The target is a DUF1877 domain-containing protein from Exiguobacterium.

Target sequence: MMETTHYIRISPEVWVSFGQDPEMILDWLLHVHSQQRDTYETLTLPRIERFQKILGQIEIYIDGDDTYNLEMAVIGEELIVNEKQAVVVGILTPQLLHIVKDAMNAFTKEDVADMAFVDHDGFDDVWLKWTLLKRFCEEASERDELVLIYYE

Starting binder sequence: KEPKYRKNIFKTLRVIVTAYQDAIDSGSSSEEKQNLLKVLEKLLNIFFFSFDDDDEDFDELLDFLEEAISTRSDDPGAAELFEYIREARRRRR

A model of the two together, with the target as the first chain:
């Protein structure tokens, strides 16, 4: 069971510096996390499984014809795995962040509550996570940043 | 139709499942196998809440993984992952 998920905003220049090497991504993430520096904006969400399921009910369109769903906001578009250190990292590109924030902005609290119908008791938690993630994606999108998703 | 991101993530899971089986077959270190099991747990957590109910390819992959784990039940973490998969699959039905 994954207890905590971390979303970390980075500039495109930082992303390019990794050369898509999982070991470099891991070393960077562990450095940022262990030093607890305020250099990078981070959002931490506990136990996202219910939130992810609700997001999975919302279809979004990328490149016109593709049917994706909003759970990409908590999974990422792509997963990078480092088996040697047991790390899984998700990636949200600037283009996807823009699409995610627009999709989330299209829903009112009542709309989200209707989608969480089967999980009524947990709705306050879902709405908090919705609000936090939406704001995080909006801020990242405004700055043309990427988001790394670290599953602890 | 199946979303493109789902295919990419599923391909990642398949690669790691295959890597675990290969690690068993080649007699890889306990540490290497444990790390693969930890990665599998994280990926399966993601996928059980992403892939609803009726994906035959996912079910086939889970069947393969369960068999691989069952032949190595003495590995640290393997029994725990096996029970997790069984519990998650039972809830989907």
């Amino acid at each position: 069971m994954m207890e905590t998920t971390h979303y970390i905003r980075i500039s495109p220049e930082v992303w390019v510096s990794f050369g898509q090497d999982p070991e470099m991504i891991l070393d960077w993430l562990l450095h940022v996390h262990s030093q607890q520096r305020d250099t990078y904006e981070t959002l931490t969400l506990p136990r996202i499984e219910r939130f992810q399921k609700i997001l999975g009910q919302i279809e979004i369109y990328i490149d016109g014809d593709d049917t994706y769903n909003l759970e990409m906001a908590v999974i990422g578009e792509e997963l990078i795995v480092n088996e040697k250190q047991a790390v899984v990292v998700g990636i949200l590109t600037p283009q996807l962040l823009h699409i995610v924030k627009d999709a989330m902005n299209a829903f009112t609290k009542e709309d989200v509550a209707d989608m969480a119908f089967v999980d009524h008791d947990g709705f306050d938690d879902v709405w908090l996570k919705w609000t936090l993630l939406k704001r995080f994606c909006e801020e990242a999108s405004e700055r043309d940043e990427l988001v790394l998703i670290y599953y602890e | 139709k199946e979303p493109k991101y789902r295919k990419n993530i599923f391909k990642t899971l398949r690669v790691i499942v295959t890597a675990y089986q290969d690690a068993i077959d080649s007699g890889s270190s306990s540490e290497e196998k444990q790390n693969l099991l930890k990665v599998l747990e994280k990926l399966l957590n993601i996928f059980f809440f992403s892939f609803d109910d009726d994906d035959e390819d996912f079910d086939e992959l889970l069947d393969f993984l369960e068999e691989a784990i069952s032949t190595r039940s003495d590995d640290p973490g393997a029994a725990e992952l096996f029970e997790y998969i069984r519990e998650a699959r039972r809830r989907r039905r």

All structures and binding outcomes described here are computed predictions, not measurements.

The first candidate mutates phenylalanine 49 to leucine in the binder's second helix, where the ring rests against target Glu49 and Gln52. Swap in leucine and the binder is predicted to bind much like the starting design, which remains the baseline, the best design so far. Leu49 meets the same two residues, suggesting that these contacts do not require a ring.

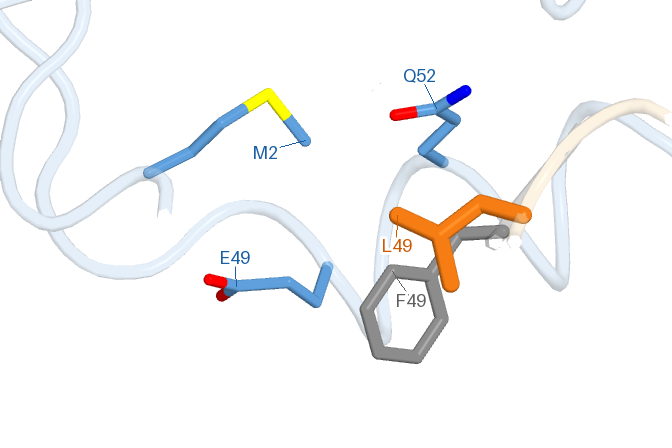
Phenylalanine 49 to leucine, with the old side chain in gray, the new one in orange, and target Met2, Glu49 and Gln52 in blue. In every panel, a dashed line is a polar contact in that particular model; the description keeps to bonds found in a majority of the models.

Lysine 38 to arginine changes a second-helix residue that lies against target Ala86. Predicted binding after this mutation is on par with the baseline, so lysine stays. Arg38 also touches Ala86, and either long, flexible, positive side chain seems to serve.

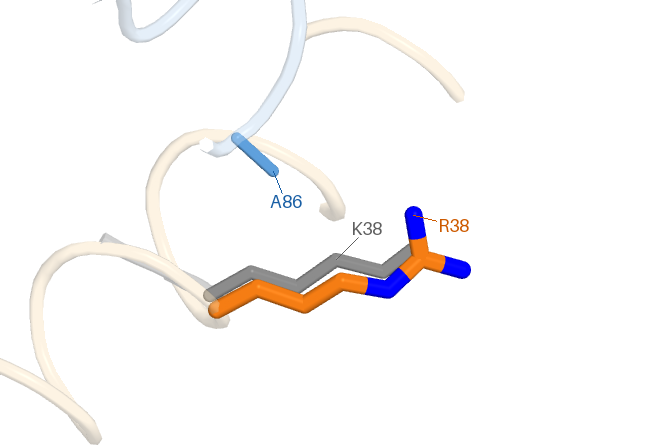
Lysine 38 to arginine, beside target Ala86.

Lysine 1 to glutamate reverses a charge in the binder's N-terminal loop, where Lys1 has no lasting contact with the target. With glutamate, the modelled hold on the target is essentially unchanged, and the mutation is set aside. Glu1 sits near the similarly charged target Asp66, but a mobile chain end can probably ease the repulsion.

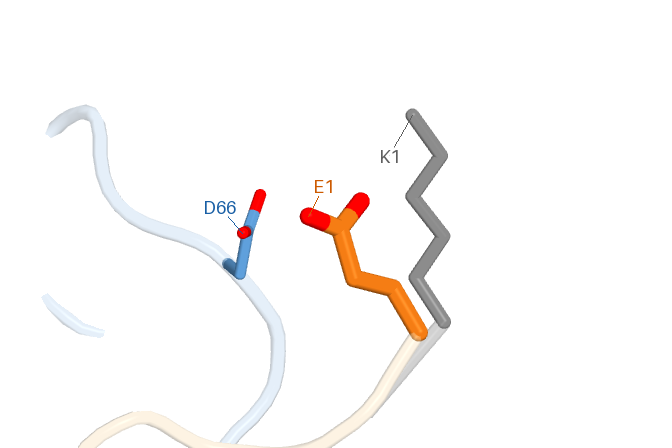
Lysine 1 to glutamate, near target Asp66.

Asparagine 45 to arginine alters a second-helix residue that leans on target Met1 and Met2. This candidate is expected to bind about as tightly as the baseline and is not kept. Arg45 only grazes target Met1 and Glu3. Elsewhere, binder Arg91 gains a salt bridge to target Glu49 and packing shifts around target Ile75 and Leu79, so gains and losses may cancel.

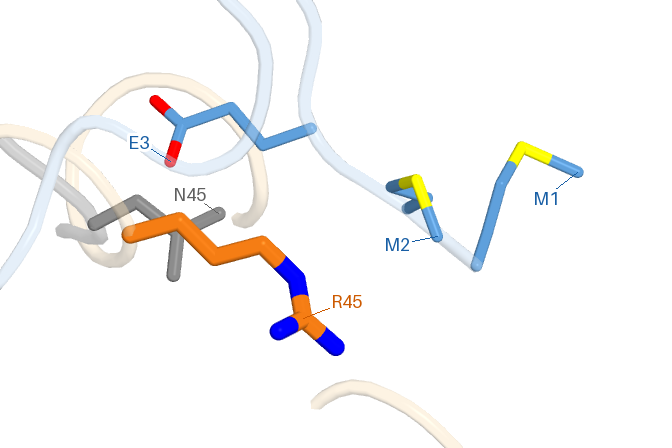
Asparagine 45 to arginine, with target Met1, Met2 and Glu3.

Phenylalanine 49 to serine puts a small polar group in place of the ring that meets target Glu49 and Gln52. Compared with the baseline, it produces equivalent predicted binding, and Phe49 stays. Serine still reaches both residues, which suggests that the phenyl ring's bulk contributes little.

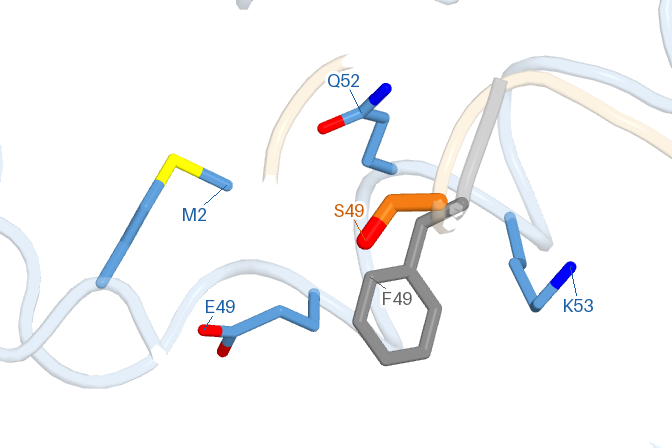
Phenylalanine 49 to serine, with target Met2, Glu49, Gln52 and Lys53.

Phenylalanine 49 to tryptophan enlarges that same ring beside target Glu49 and Gln52. Set against the baseline, the candidate ranks about equally for computed binding and is not adopted. Trp49 touches Glu49 but no longer Gln52, so the added surface apparently finds no useful partner.

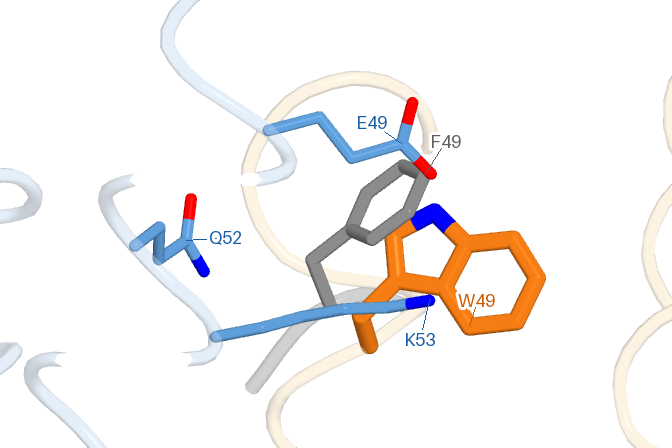
Phenylalanine 49 to tryptophan, with target Glu49, Gln52 and Lys53.

In the binder's first helix, isoleucine 9 to leucine reshapes a side chain that sits on the hydrophobic target residues Ile75 and Leu79. Swap in leucine and predicted binding ends up level with the baseline, so Ile9 remains. Leu9 keeps only the Leu79 contact, while binder Ile16 picks up target Val81, perhaps in compensation.

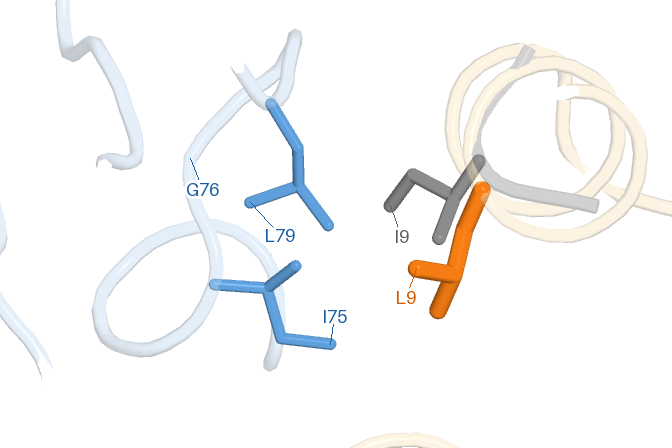
Isoleucine 9 to leucine, with target Ile75, Gly76 and Leu79.

Lysine 38 to phenylalanine replaces the charged chain lying against target Ala86 with an aromatic ring. Computed binding after this mutation is worse than that of the baseline, and lysine is retained. Phe38 still touches Ala86, so the contacts do not explain the loss. Since arginine is tolerated, the position may prefer flexibility or positive charge.

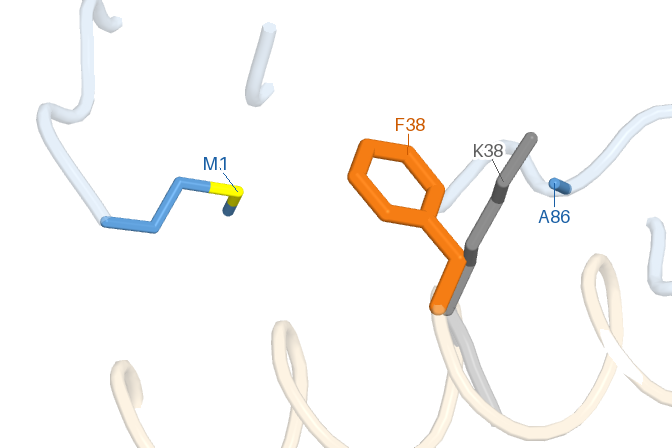
Lysine 38 to phenylalanine, with target Met1 and Ala86.

Phenylalanine 49 to tyrosine adds a hydroxyl to the ring resting on target Glu49 and Gln52. With tyrosine, the predicted hold on the target tightens, and this candidate becomes the baseline. Tyr49 touches only Glu49, and binder Asn45 parts from target Met1. Tryptophan causes the same changes without benefit, so the contacts leave the gain unexplained. A ring with a polar tip may simply suit these polar surroundings.

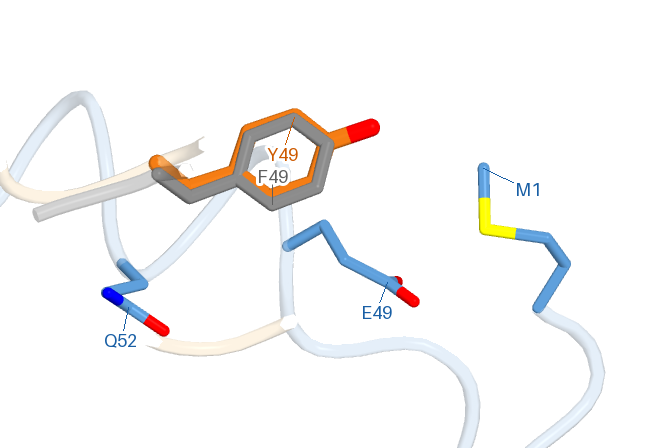
Phenylalanine 49 to tyrosine, with target Met1, Glu49 and Gln52.

Lysine 4 to asparagine shortens a first-helix residue that, in the current baseline, just brushes target Tyr68. The candidate is predicted to bind about as tightly as the baseline, and Lys4 stays. Asn4 makes the same glancing contact, suggesting that little depends on this side chain.

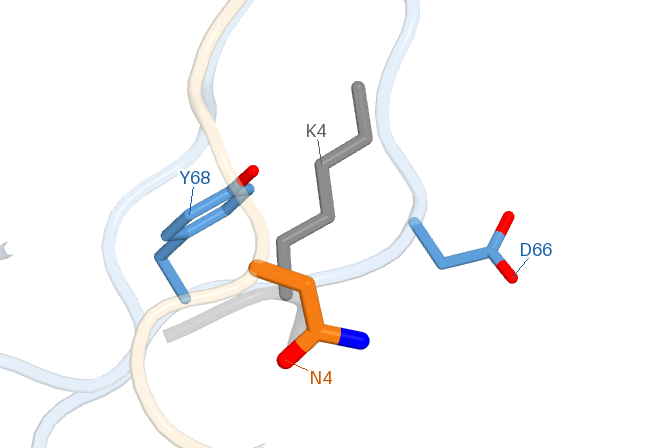
Lysine 4 to asparagine, with target Asp66 and Tyr68.

Asparagine 45 to lysine brings a positive charge to a binder position that now rests against target Glu49. Relative to the baseline, it produces looser predicted binding and is dropped. Lys45 reaches target Met1 and forms a salt bridge with target Glu3, but binder Tyr5 and Lys42 lose their packing against target Glu77 and Tyr151, respectively. The new charge pair may not repay those losses. Charge alone is an unlikely cause, as arginine is tolerated here in the starting design.

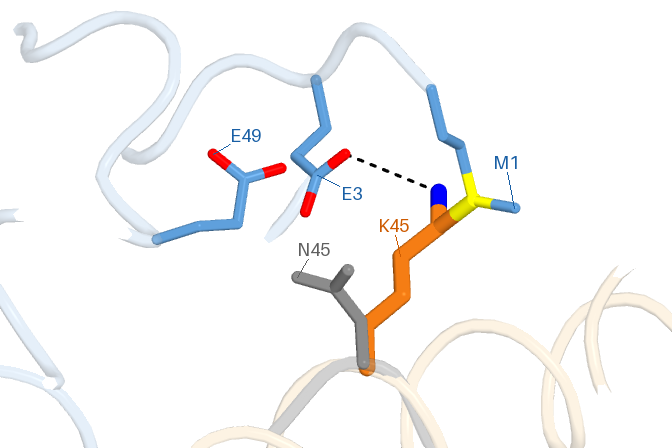
Asparagine 45 to lysine, with target Met1, Glu3 and Glu49.

Glutamate 41 to glutamine neutralizes a second-helix residue that lies close to the negative charge of target Glu3. Judged against the baseline, the candidate ranks lower for computed binding, so Glu41 is kept. Gln41 has no persistent target contact, and binder Tyr5 loses its hydrogen bond to target Asn69. Removing an apparent repulsion might be expected to help, and the local contacts do not show why it hurts.

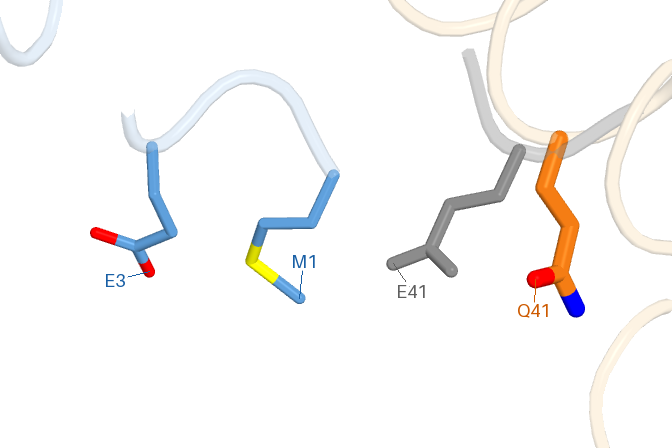
Glutamate 41 to glutamine, with target Met1 and Glu3.

Leucine 36 to phenylalanine enlarges a second-helix side chain that sits against target Glu83. Swap in phenylalanine and the result is a weaker predicted binder, so leucine stays. Phe36 still meets Glu83, but distant contacts rearrange: binder Asn45 and Phe47 gain partners, while binder Ile9 and Lys42 lose packing with target Ile75 and Tyr151. The larger ring may shift how the helices seat.

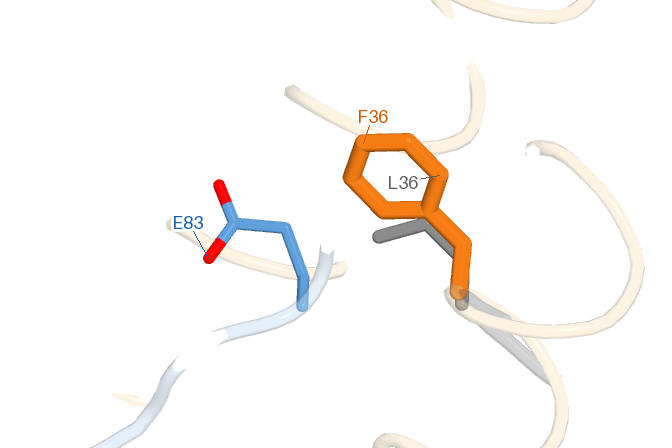
Leucine 36 to phenylalanine, beside target Glu83.

Tyrosine 5 to arginine replaces a first-helix ring that contacts target Tyr68, Asn69, Glu71, Met72 and Glu77, with hydrogen bonds to Asn69 and Glu71. Predicted binding after the mutation is worse than that of the baseline, and it is discarded. Arg5 touches only Glu71 and Met72, without those hydrogen bonds, and binder Arg6 loses its salt bridge to Glu71. A long positive side chain seems to fit poorly here despite the nearby acids, perhaps because it disturbs its neighbor.

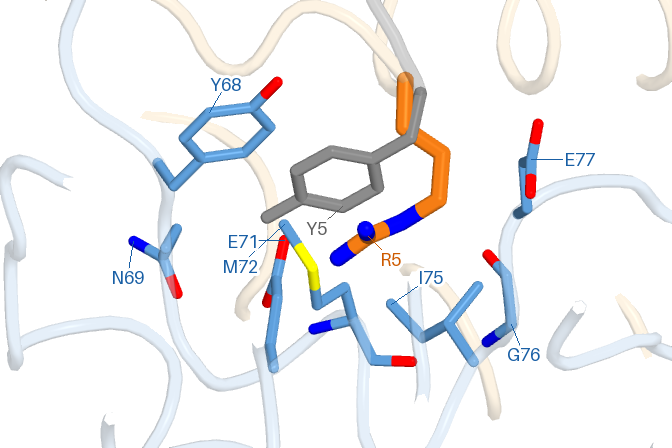
Tyrosine 5 to arginine, with target Tyr68, Asn69, Glu71, Met72 and Glu77.

Tyrosine 5 to asparagine exchanges the same ring, with its broad packing and hydrogen bonds to target Asn69 and Glu71, for a short amide. With asparagine, the modelled hold tightens, and the mutation joins Tyr49 in the baseline. Asn5 hydrogen-bonds to both the side chain and backbone of Asn69 and touches target Tyr68, Met72 and Glu77. Binder Pro3 now meets Asn69, and the backbone of binder Lys4 bonds to that of target Thr67. The smaller residue probably lets this end of the binder settle closer.

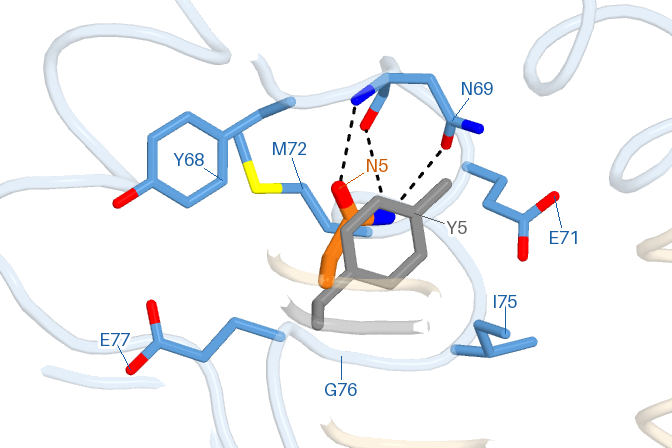
Tyrosine 5 to asparagine, with target Tyr68, Asn69, Glu71, Met72 and Glu77.

Proline 3 to threonine changes a residue in the binder's N-terminal loop that lies against target Tyr68 and Asn69. This candidate is predicted to bind far less tightly than the baseline, so proline stays. Thr3 keeps both contacts and adds target Thr67, but binder Lys1 and Arg6 lose hydrogen bonds to the target backbone at Asp65 and Gly56. In this baseline, proline's rigidity may help position its neighbors.

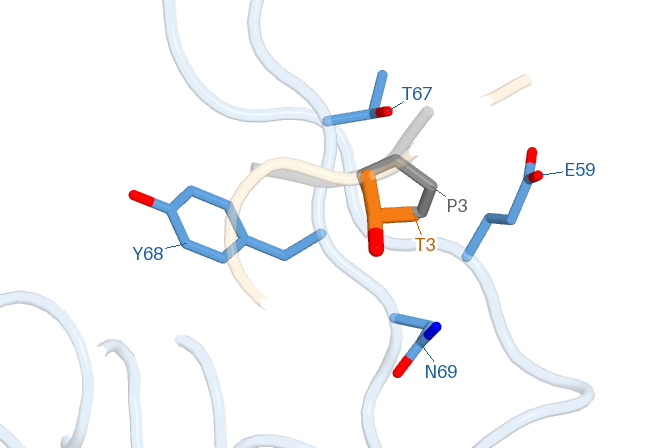
Proline 3 to threonine, with target Glu59, Thr67, Tyr68 and Asn69.

Isoleucine 9 to tyrosine places a hydroxyl-bearing ring where the first helix rests on target Ile75 and Leu79. Compared with the baseline, it produces tighter predicted binding and is carried forward. Tyr9 preserves both hydrophobic contacts, reaches target Glu71 and hydrogen-bonds to the backbone of target Gly76. Adding a polar anchor to the packing, which leucine cannot do, probably outweighs the hydrogen bonds lost from binder Asn5 to the target Asn69 side chain and from binder Arg6 to target Gly56.

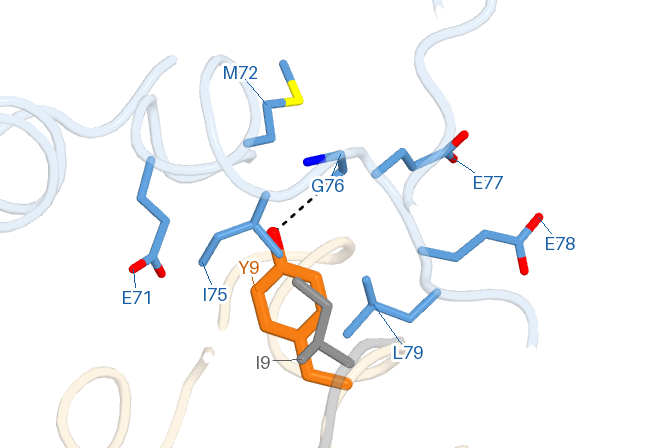
Isoleucine 9 to tyrosine, with target Glu71, Ile75, Gly76 and Leu79.

Proline 3 to threonine comes up again, now with Tyr9 present and the proline still against target Tyr68 and Asn69. Set against this baseline, the candidate ranks about equally for computed binding, and Pro3 is retained. Thr3 keeps those contacts and adds target Glu59 and Thr67, while binder Arg6 regains its bond to target Gly56. The two baselines differ only at position 9, so anchoring by Tyr9 may make a rigid loop less necessary.

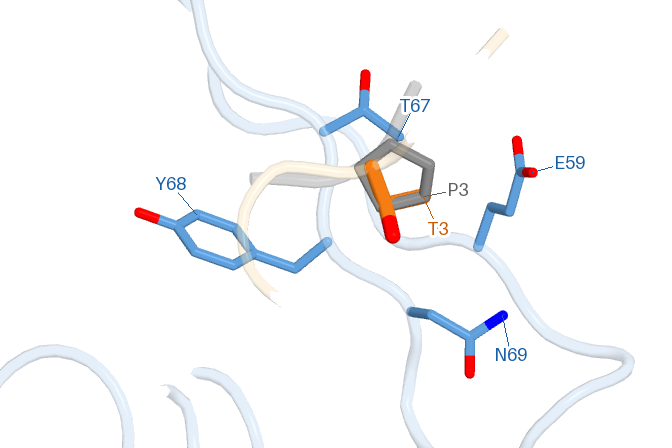
Proline 3 to threonine, shown among target Glu59, Thr67, Tyr68 and Asn69.

The best design overall combines phenylalanine 49 to tyrosine, tyrosine 5 to asparagine and isoleucine 9 to tyrosine. It is predicted to bind far better than the starting design, and its interface is modelled with confidence.

Final binder sequence: KEPKNRKNYFKTLRVIVTAYQDAIDSGSSSEEKQNLLKVLEKLLNIFFYSFDDDDEDFDELLDFLEEAISTRSDDPGAAELFEYIREARRRRR

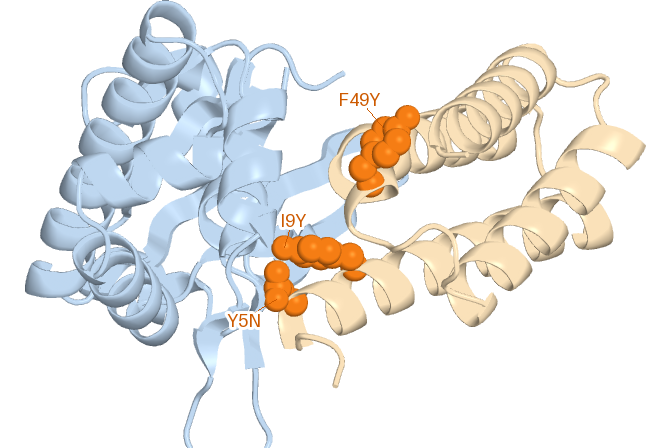
The final complex, with the target in pale blue, the binder in pale orange, and the mutated side chains Asn5, Tyr9 and Tyr49 as orange spheres.

For this target, the predictions favor hydrophobic packing combined with hydrogen bonds to the target's backbone. In the binder's first helix, that means a short amide at position 5 for target Asn69, and tyrosine at position 9 to cover target Ile75 and Leu79 while bonding to Gly76. Binder Lys1, Lys4 and Asn8 add further bonds to the target backbone, and Arg6 pairs with target Glu71. Proline is the safer choice at position 3, although threonine is tolerated once Tyr9 is present.

In the second helix, binder Val39, Leu43, Ile46 and Phe47 cover a nonpolar target surface that includes Ile75, Leu79, Val81, Ala86 and Val88, while binder Asn35, Lys42 and Ser50 supply hydrogen bonds. These roles rest on the modelled structure alone, as no candidate mutates them. The predictions prefer leucine at binder position 36, lysine or arginine at 38, glutamate at 41 and tyrosine at 49, even though Tyr49 has no steady target contact in the final model.

They disfavor phenylalanine at 36 or 38, arginine at 5, lysine at 45 and glutamine at 41. The last three all make the binder more positive near acidic target residues, so matching charges alone appears to be a poor guide to this surface.